# Minibinder variants against an Rpn family nuclease

The target is an Rpn family recombination-promoting nuclease/putative transposase from Heyndrickxia.

Target sequence: MNEQEVLDAIKEWENLSANRENKVLYEARLKFLRDQLANIRGEREEGLKEGIQKGIEEGRQKGIEEGVQIAIKKMLSKGTAPETIADMLDYPLEEIKKIQREIERGH

Starting binder sequence: SGLEREARRKIREFIRLAKQASRALIRGDIKRGKELLAEIIKVYEELEELREYVTEEEMDALEIAIELLKYLIRFNERYEELAAQ

Computed backbone of the complex, before any changes:
């Protein structure tokens, strides 16, 4: 049951008039629905928090990789040896050589 | 010459420090990255005094490495700020 369905059920339940016996039953059922809503909202908050944290870390890693790629290309264009770039930036030599080949093909 | 040998030693020191700084900043260790960058800049300034013994390609590589490390610091600072919100 999604949040809107629970909210709709709460509204419908509150609109019903009840005698004393029906009122006790309605209030017990209303408490049950409100407890379900609190659980749904708690799970949503945890899911959102986790998703934001994951997105922040992924963005950081992507930005690091993009920055490193720019530096590699710039060093290659200035004549720096791939082996020196790999050592200085702690980056795999074969990936630098792949980038070098891609640059040479594009010209 | 003694100065030529000194320039080669300082280039090796720069590369060693840059590798450590790159590793630190990839894992998000901003404090360690900044400490290493300060040492790297000192070595770079000493190499400028020995420029007769350093090629243009080598000086360009050192400068680009410093630019990258500054860039990585700013990125890590931004994402640390976002994570605190």
């Amino acid at each position: 049951m999604n949040e809107q369905e629970v909210l709709d059920a709460i509204k419908e339940w509150e609109n019903l008039s009840a005698n004393r016996e029906n009122k006790v039953l309605y209030e017990a059922r209303l408490k049950f629905l409100r407890d379900q809503l609190a659980n749904i909202r708690g799970e949503r908050e945890e899911g959102l928090k986790e998703g934001i944290q994951k997105g922040i870390e992924e963005g950081r890693q992507k930005g690091i990789e993009e920055g490193v790629q720019i530096a590699i290309k710039k060093m290659l264009s200035k004549g720096t040896a791939p082996e020196t770039i790999a050592d200085m930036l702690d980056y795999p030599l074969e990936e630098i050589k792949k980038i070098q080949r891609e640059i040479e093909r594009g010209h | 010459s003694g100065l030529e040998r000194e320039a080669r030693r300082k280039i090796r020191e720069f590369i060693r420090l840059a590798k450590q700084a790159s590793r630190a900043l990839i894992r998000g260790d901003i404090k360690r990255g900044k400490e290493l960058l300060a040492e790297i800049i000192k070595v770079y300034e000493e190499l400028e005094e020995l420029r007769e013994y350093v090629t243009e390609e080598e000086m360009d590589a050192l400068e680009i490495a410093i630019e990258l490390l500054k860039y990585l610091i700013r990125f890590n600072e931004r994402y640390e700020e976002l994570a605190a919100q």

All structures and binding changes described here are computational predictions, not experimental observations.

## 1. A61F and N76Q

Together, A61F and N76Q are predicted to diminish binding sharply, so the starting design remains the current lead. Binder A61 rests against target T80, while binder N76 hydrogen-bonds to target R60. The variant has no reliable bound structure. A ring may crowd alanine's site, or the longer amide may misplace the hydrogen bond.

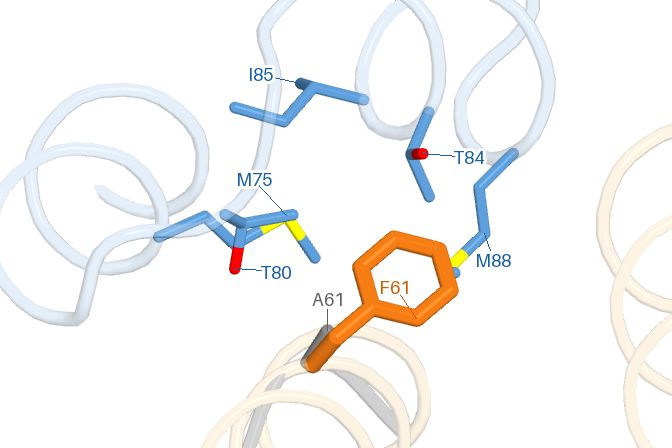
A61F overlaid on the earlier pose, with the old side chain gray, the new one orange, and target residues including M75, T80 and M88 blue. The close-ups each come from a single predicted structure, whose polar contacts are dashed; only those that persist from model to model count as bonds in the text.

## 2. L25V, L68P and L72F

The variant with L25V, L68P and L72F ranks far worse and is dropped. It cannot be placed on the target with confidence. Binder L68 normally nestles against target G67, V68, A71 and L89, and proline probably both disrupts that packing and distorts binder helix 3, although the other mutations may contribute.

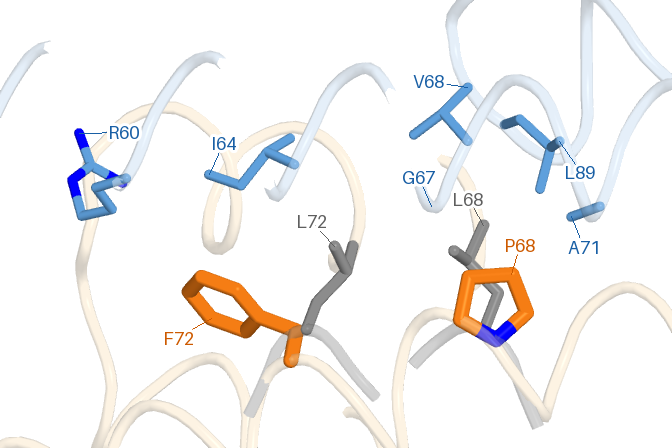
L68P and L72F on the earlier pose, near target I64, G67, V68, A71 and L89.

## 3. A61Y and L68F

Predicted binding is much weaker with A61Y and L68F, and neither is kept. No dependable complex emerges. Both put aromatic rings where smaller side chains already meet the target, at T80 and around V68 respectively, so crowding is a plausible cause.

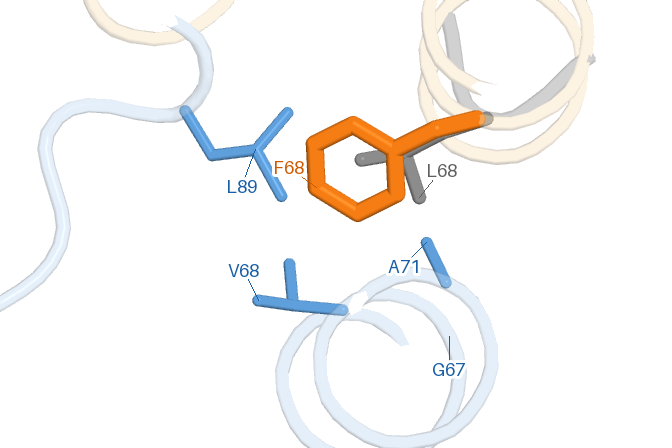
L68F on the earlier pose, facing target G67, V68, A71 and L89.

## 4. L62F

L62F is predicted to boost binding greatly, and this variant becomes the current lead. The leucine, on binder helix 3, only grazes target M88, whereas phenylalanine packs against it. F14 on binder helix 1 now meets M88 too. The larger ring appears to fill spare room and help enclose the methionine, whose flexible, sulfur-containing side chain suits aromatic neighbours.

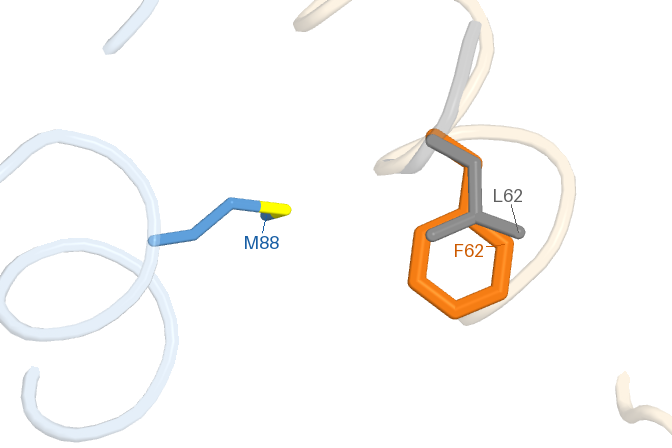
L62F beside target M88.

## 5. L25M, I64M and A83E

Adding L25M, I64M and A83E gives a design that ranks far worse, so the current lead stands. Binder M64 keeps isoleucine's partners, target A71, K74 and M75, and binder M25 gains a backbone hydrogen bond to target R60. Binder E83 lies against target I56 but also near the negative E57. Charge repulsion, or the cost of ordering flexible methionines, may outweigh the added contacts.

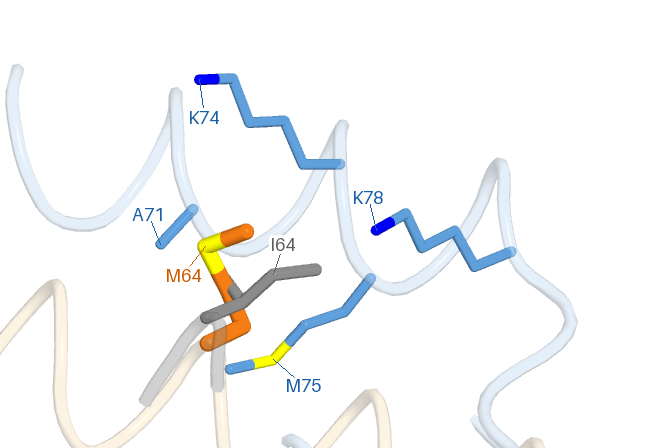
Binder I64M among target A71, K74, M75 and K78.

## 6. A65M

A65M leaves predicted binding about the same and is not adopted. Alanine contacts target M88, and methionine also reaches target M75 and L89. Other contacts form elsewhere, but binder L68 loses its packing with target G67 and L89, so gains and losses may cancel.

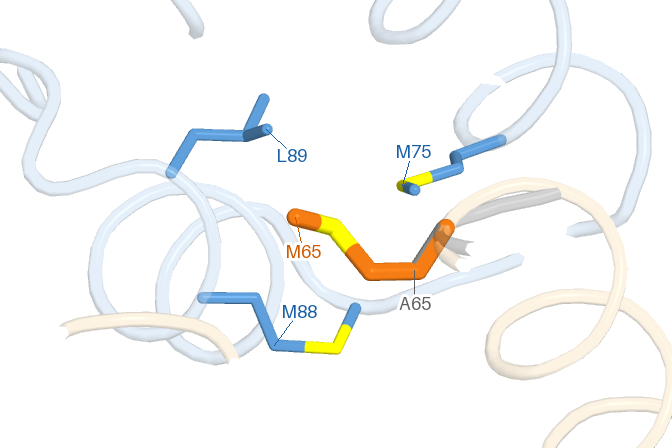
A65M with target M75, M88 and L89, the old binder overlaid on the new pose.

## 7. N76M and Y79Q

N76M with Y79Q is predicted to diminish binding, and the pair is set aside. Binder M76 cannot reproduce asparagine's hydrogen bond to target R60. Binder Q79 still meets R60 but gives up tyrosine's packing against target I56 and G59. Either the lost polar bond or the reduced nonpolar contact could be responsible.

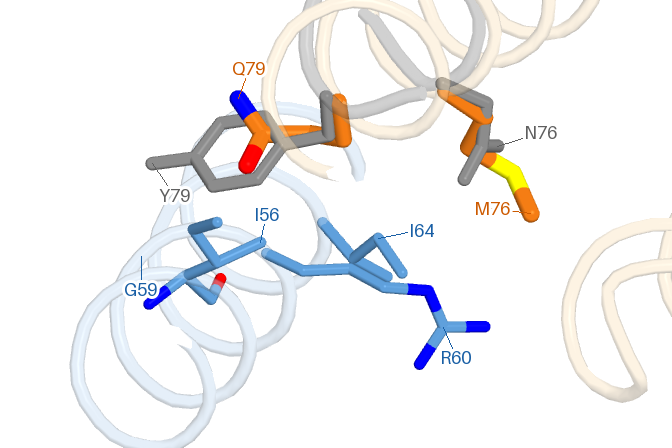
N76M and Y79Q near target I56, G59, R60 and I64.

## 8. R27E, N76I and L82F

The combination of R27E, N76I and L82F ranks far worse and is discarded. In the current lead, binder R27 and L82 only brush target R60 and I56, respectively. Isoleucine at 76 would forfeit the side-chain hydrogen bond to R60, but without a trustworthy pose the cause remains uncertain.

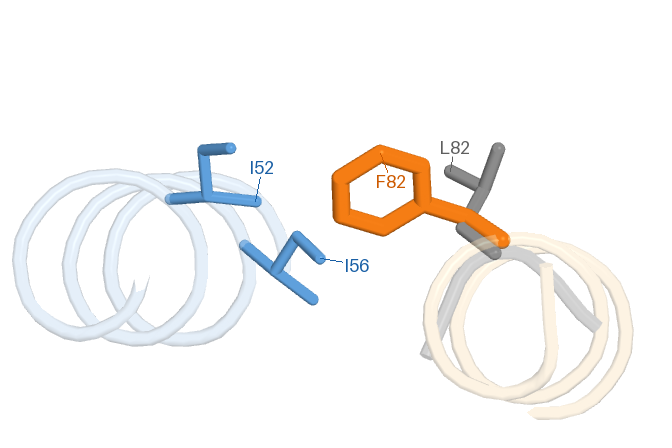
L82F on the earlier pose, beside target I52 and I56.

## 9. I26L, A65V and E67K

With I26L, A65V and E67K, predicted binding is far weaker, and the current lead is retained. Binder position 26 trades a backbone hydrogen bond to target R60 for packing against target I64, and binder V65 adds contact with target M75. Binder E67's salt bridge to target K74 disappears, and the new lysine finds no stable partner. Placing a positive charge near K74 may be costly, though that effect is not isolated.

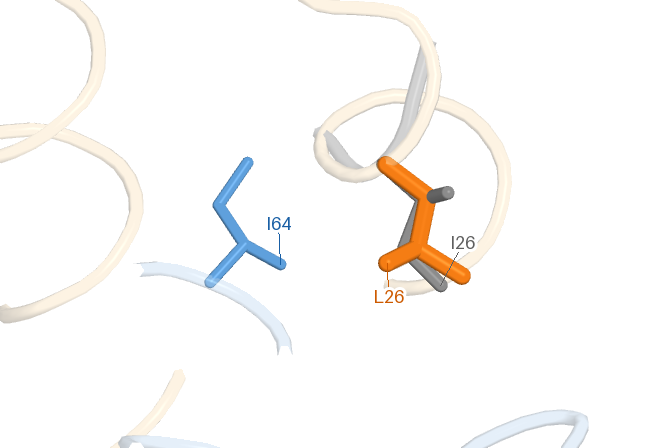
I26L next to target I64.

## 10. E67Q and Y79F

E67Q plus Y79F ranks worse and is not carried forward. Neutral glutamine reduces the salt bridge with target K74 to a glancing contact. Binder F79 keeps tyrosine's packing against target I56, G59 and R60. The lost charge pair is the more visible change, but its effect cannot be separated from removal of the hydroxyl.

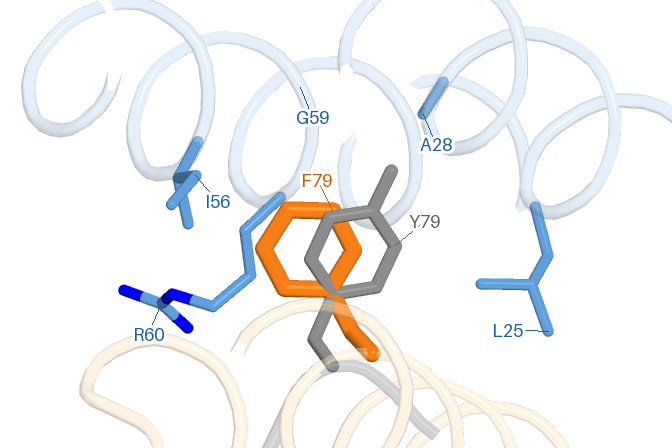
Y79F near target I56, G59 and R60, the old binder overlaid on the new pose.

## 11. A18V and N76R

A18V and N76R are predicted to diminish binding, so both are left behind. The binder adopts a different pose: its position 18 contacts target W13 instead of M88, and position 76 exchanges a hydrogen bond to target R60 for a salt bridge with target E3. Arginine may be unwelcome beside the positive R60, or valine may crowd M88.

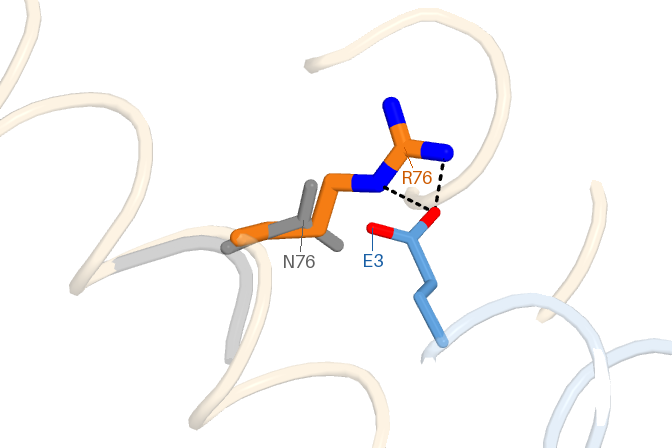
N76R with target E3, the old binder overlaid on the new pose.

## 12. K19A, A65R and E67Q

Predicted binding is much weaker after K19A, A65R and E67Q, and none is retained. The variant lacks a convincing pose, so only the earlier contacts offer clues. Binder K19 and E67 form salt bridges with target D87 and K74, which their replacements cannot make. Arginine at 65 would also bring a bulky, charged group against the nonpolar target M88.

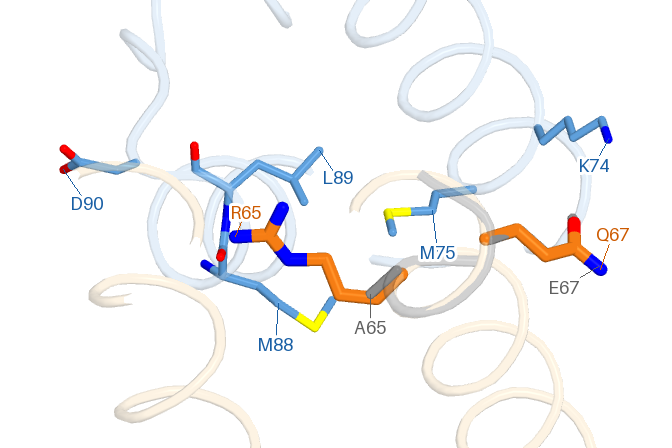
A65R and E67Q on the earlier pose, near target K74, M75, M88 and L89.

## 13. A18G and I26L

Pairing A18G with I26L ranks far worse, leaving the current lead in place. No reliable binding arrangement is found. Glycine removes the methyl group that meets target M88 and may loosen binder helix 1. Leucine at 26 also appears in the poorly ranked variant 9, but neither variant tests it alone.

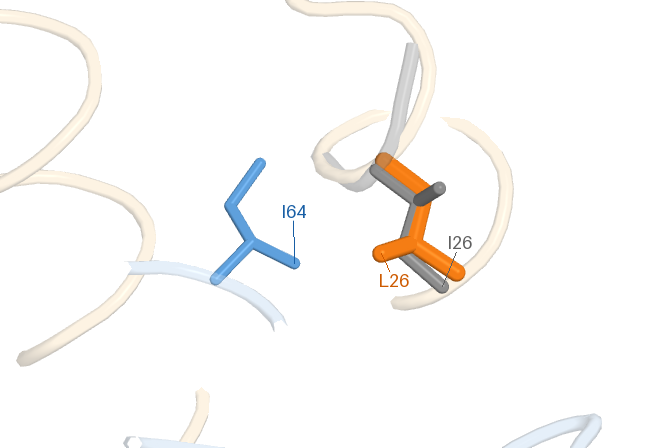
I26L on the earlier pose, beside target I64.

## 14. A18S, S22V and I26T

A18S, S22V and I26T together are predicted to boost binding, and they join L62F in the current lead. Binder S18 keeps contact with target M88 and adds a hydrogen bond to its backbone. Binder V22 meets target L89 as serine did, but offers it a more hydrophobic surface. Binder T26 preserves the backbone hydrogen bond to target R60. The new bond and the better nonpolar match may both help, though their shares are unknown.

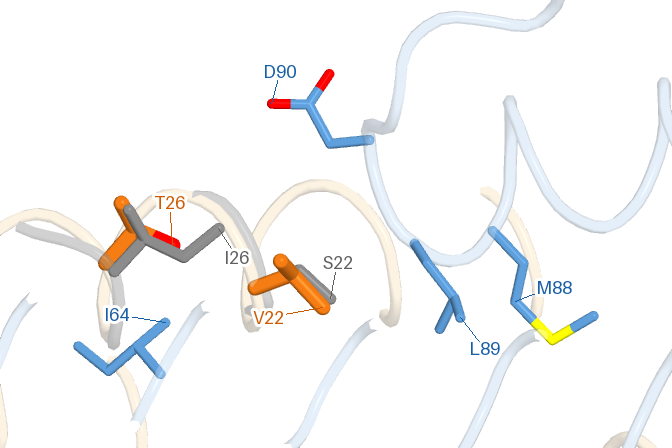
S22V and I26T near target I64, M88, L89 and D90, the old binder overlaid on the new pose.

## 15. F75L and Y79I

Predicted binding is stronger with F75L and Y79I, making this variant the current lead. Binder L75 keeps target G63 and I64 as partners while losing R29 and R60. Binder I79 keeps target I56 and R60 while losing G59, and binder Y71 gains packing against target G63. Despite the lost contacts, smaller side chains that remain hydrophobic may let the helices fit together better, unlike the polar Q79 of variant 7.

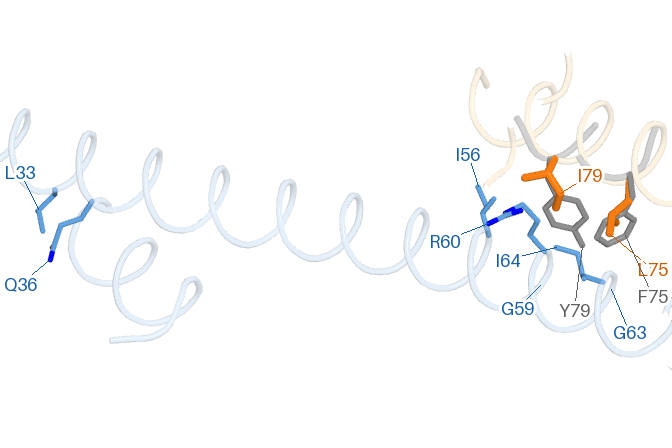
F75L and Y79I along target I56, G59, R60, G63 and I64.

## 16. E67N

E67N ranks about level with the current lead, which keeps its glutamate. In this background binder E67 only skims target K74, and asparagine makes no lasting target contact. There seems to be little to lose here, whereas variants 9 and 10 started from a salt bridge.

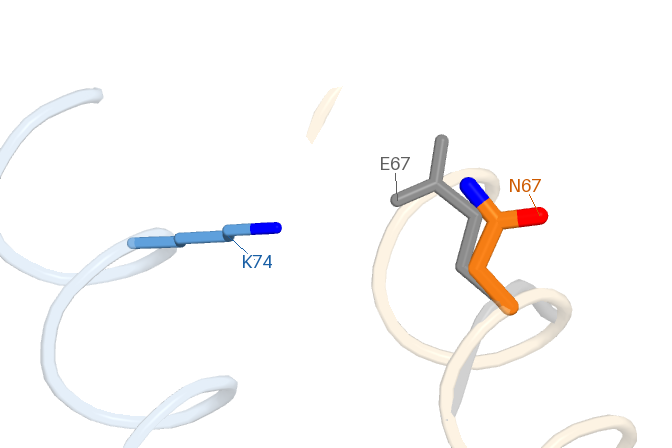
E67N near target K74.

## The resulting design

The best design is variant 15, which carries A18S, S22V, I26T, L62F, F75L and Y79I. It ranks far better than the start, and its interface is predicted with confidence.

Final binder sequence: SGLEREARRKIREFIRLSKQAVRALTRGDIKRGKELLAEIIKVYEELEELREYVTEEEMDAFEIAIELLKYLIRLNERIEELAAQ

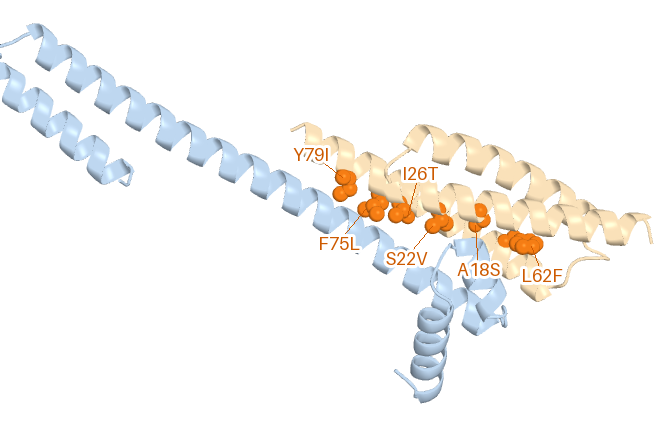
The final complex, with the target pale blue, the binder pale orange and side chains that differ from the start as orange spheres.

## What this target wants from a binder

The predictions favor a mostly hydrophobic enclosure around target M88 and L89, built from binder F14, I15, V22, F62, A65 and L68. Phenylalanine at 62 is the only improvement traced to a single mutation. At the polar edge, binder S18 and K19 hydrogen-bond to the M88 backbone, and the positive K19 and R23 pair with target D87 and D90.

Along the target surface from I56 to M75, they favor aliphatic side chains at binder positions 64, 68, 72, 75 and 79, with binder Y71 lying over target G63 and G67. Target R60 takes hydrogen bonds from binder N76 and the binder backbone at 25 and 26. Binder position 67 tolerates asparagine in the final design.

The predictions disfavor variants with aromatics at binder position 61, proline or phenylalanine at 68, glycine or valine at 18, leucine at 26, positive charge at 65 or 67, glutamate at 83, or any tested replacement of N76. These warnings all come from combined mutations, so each marks a risk rather than an established cause.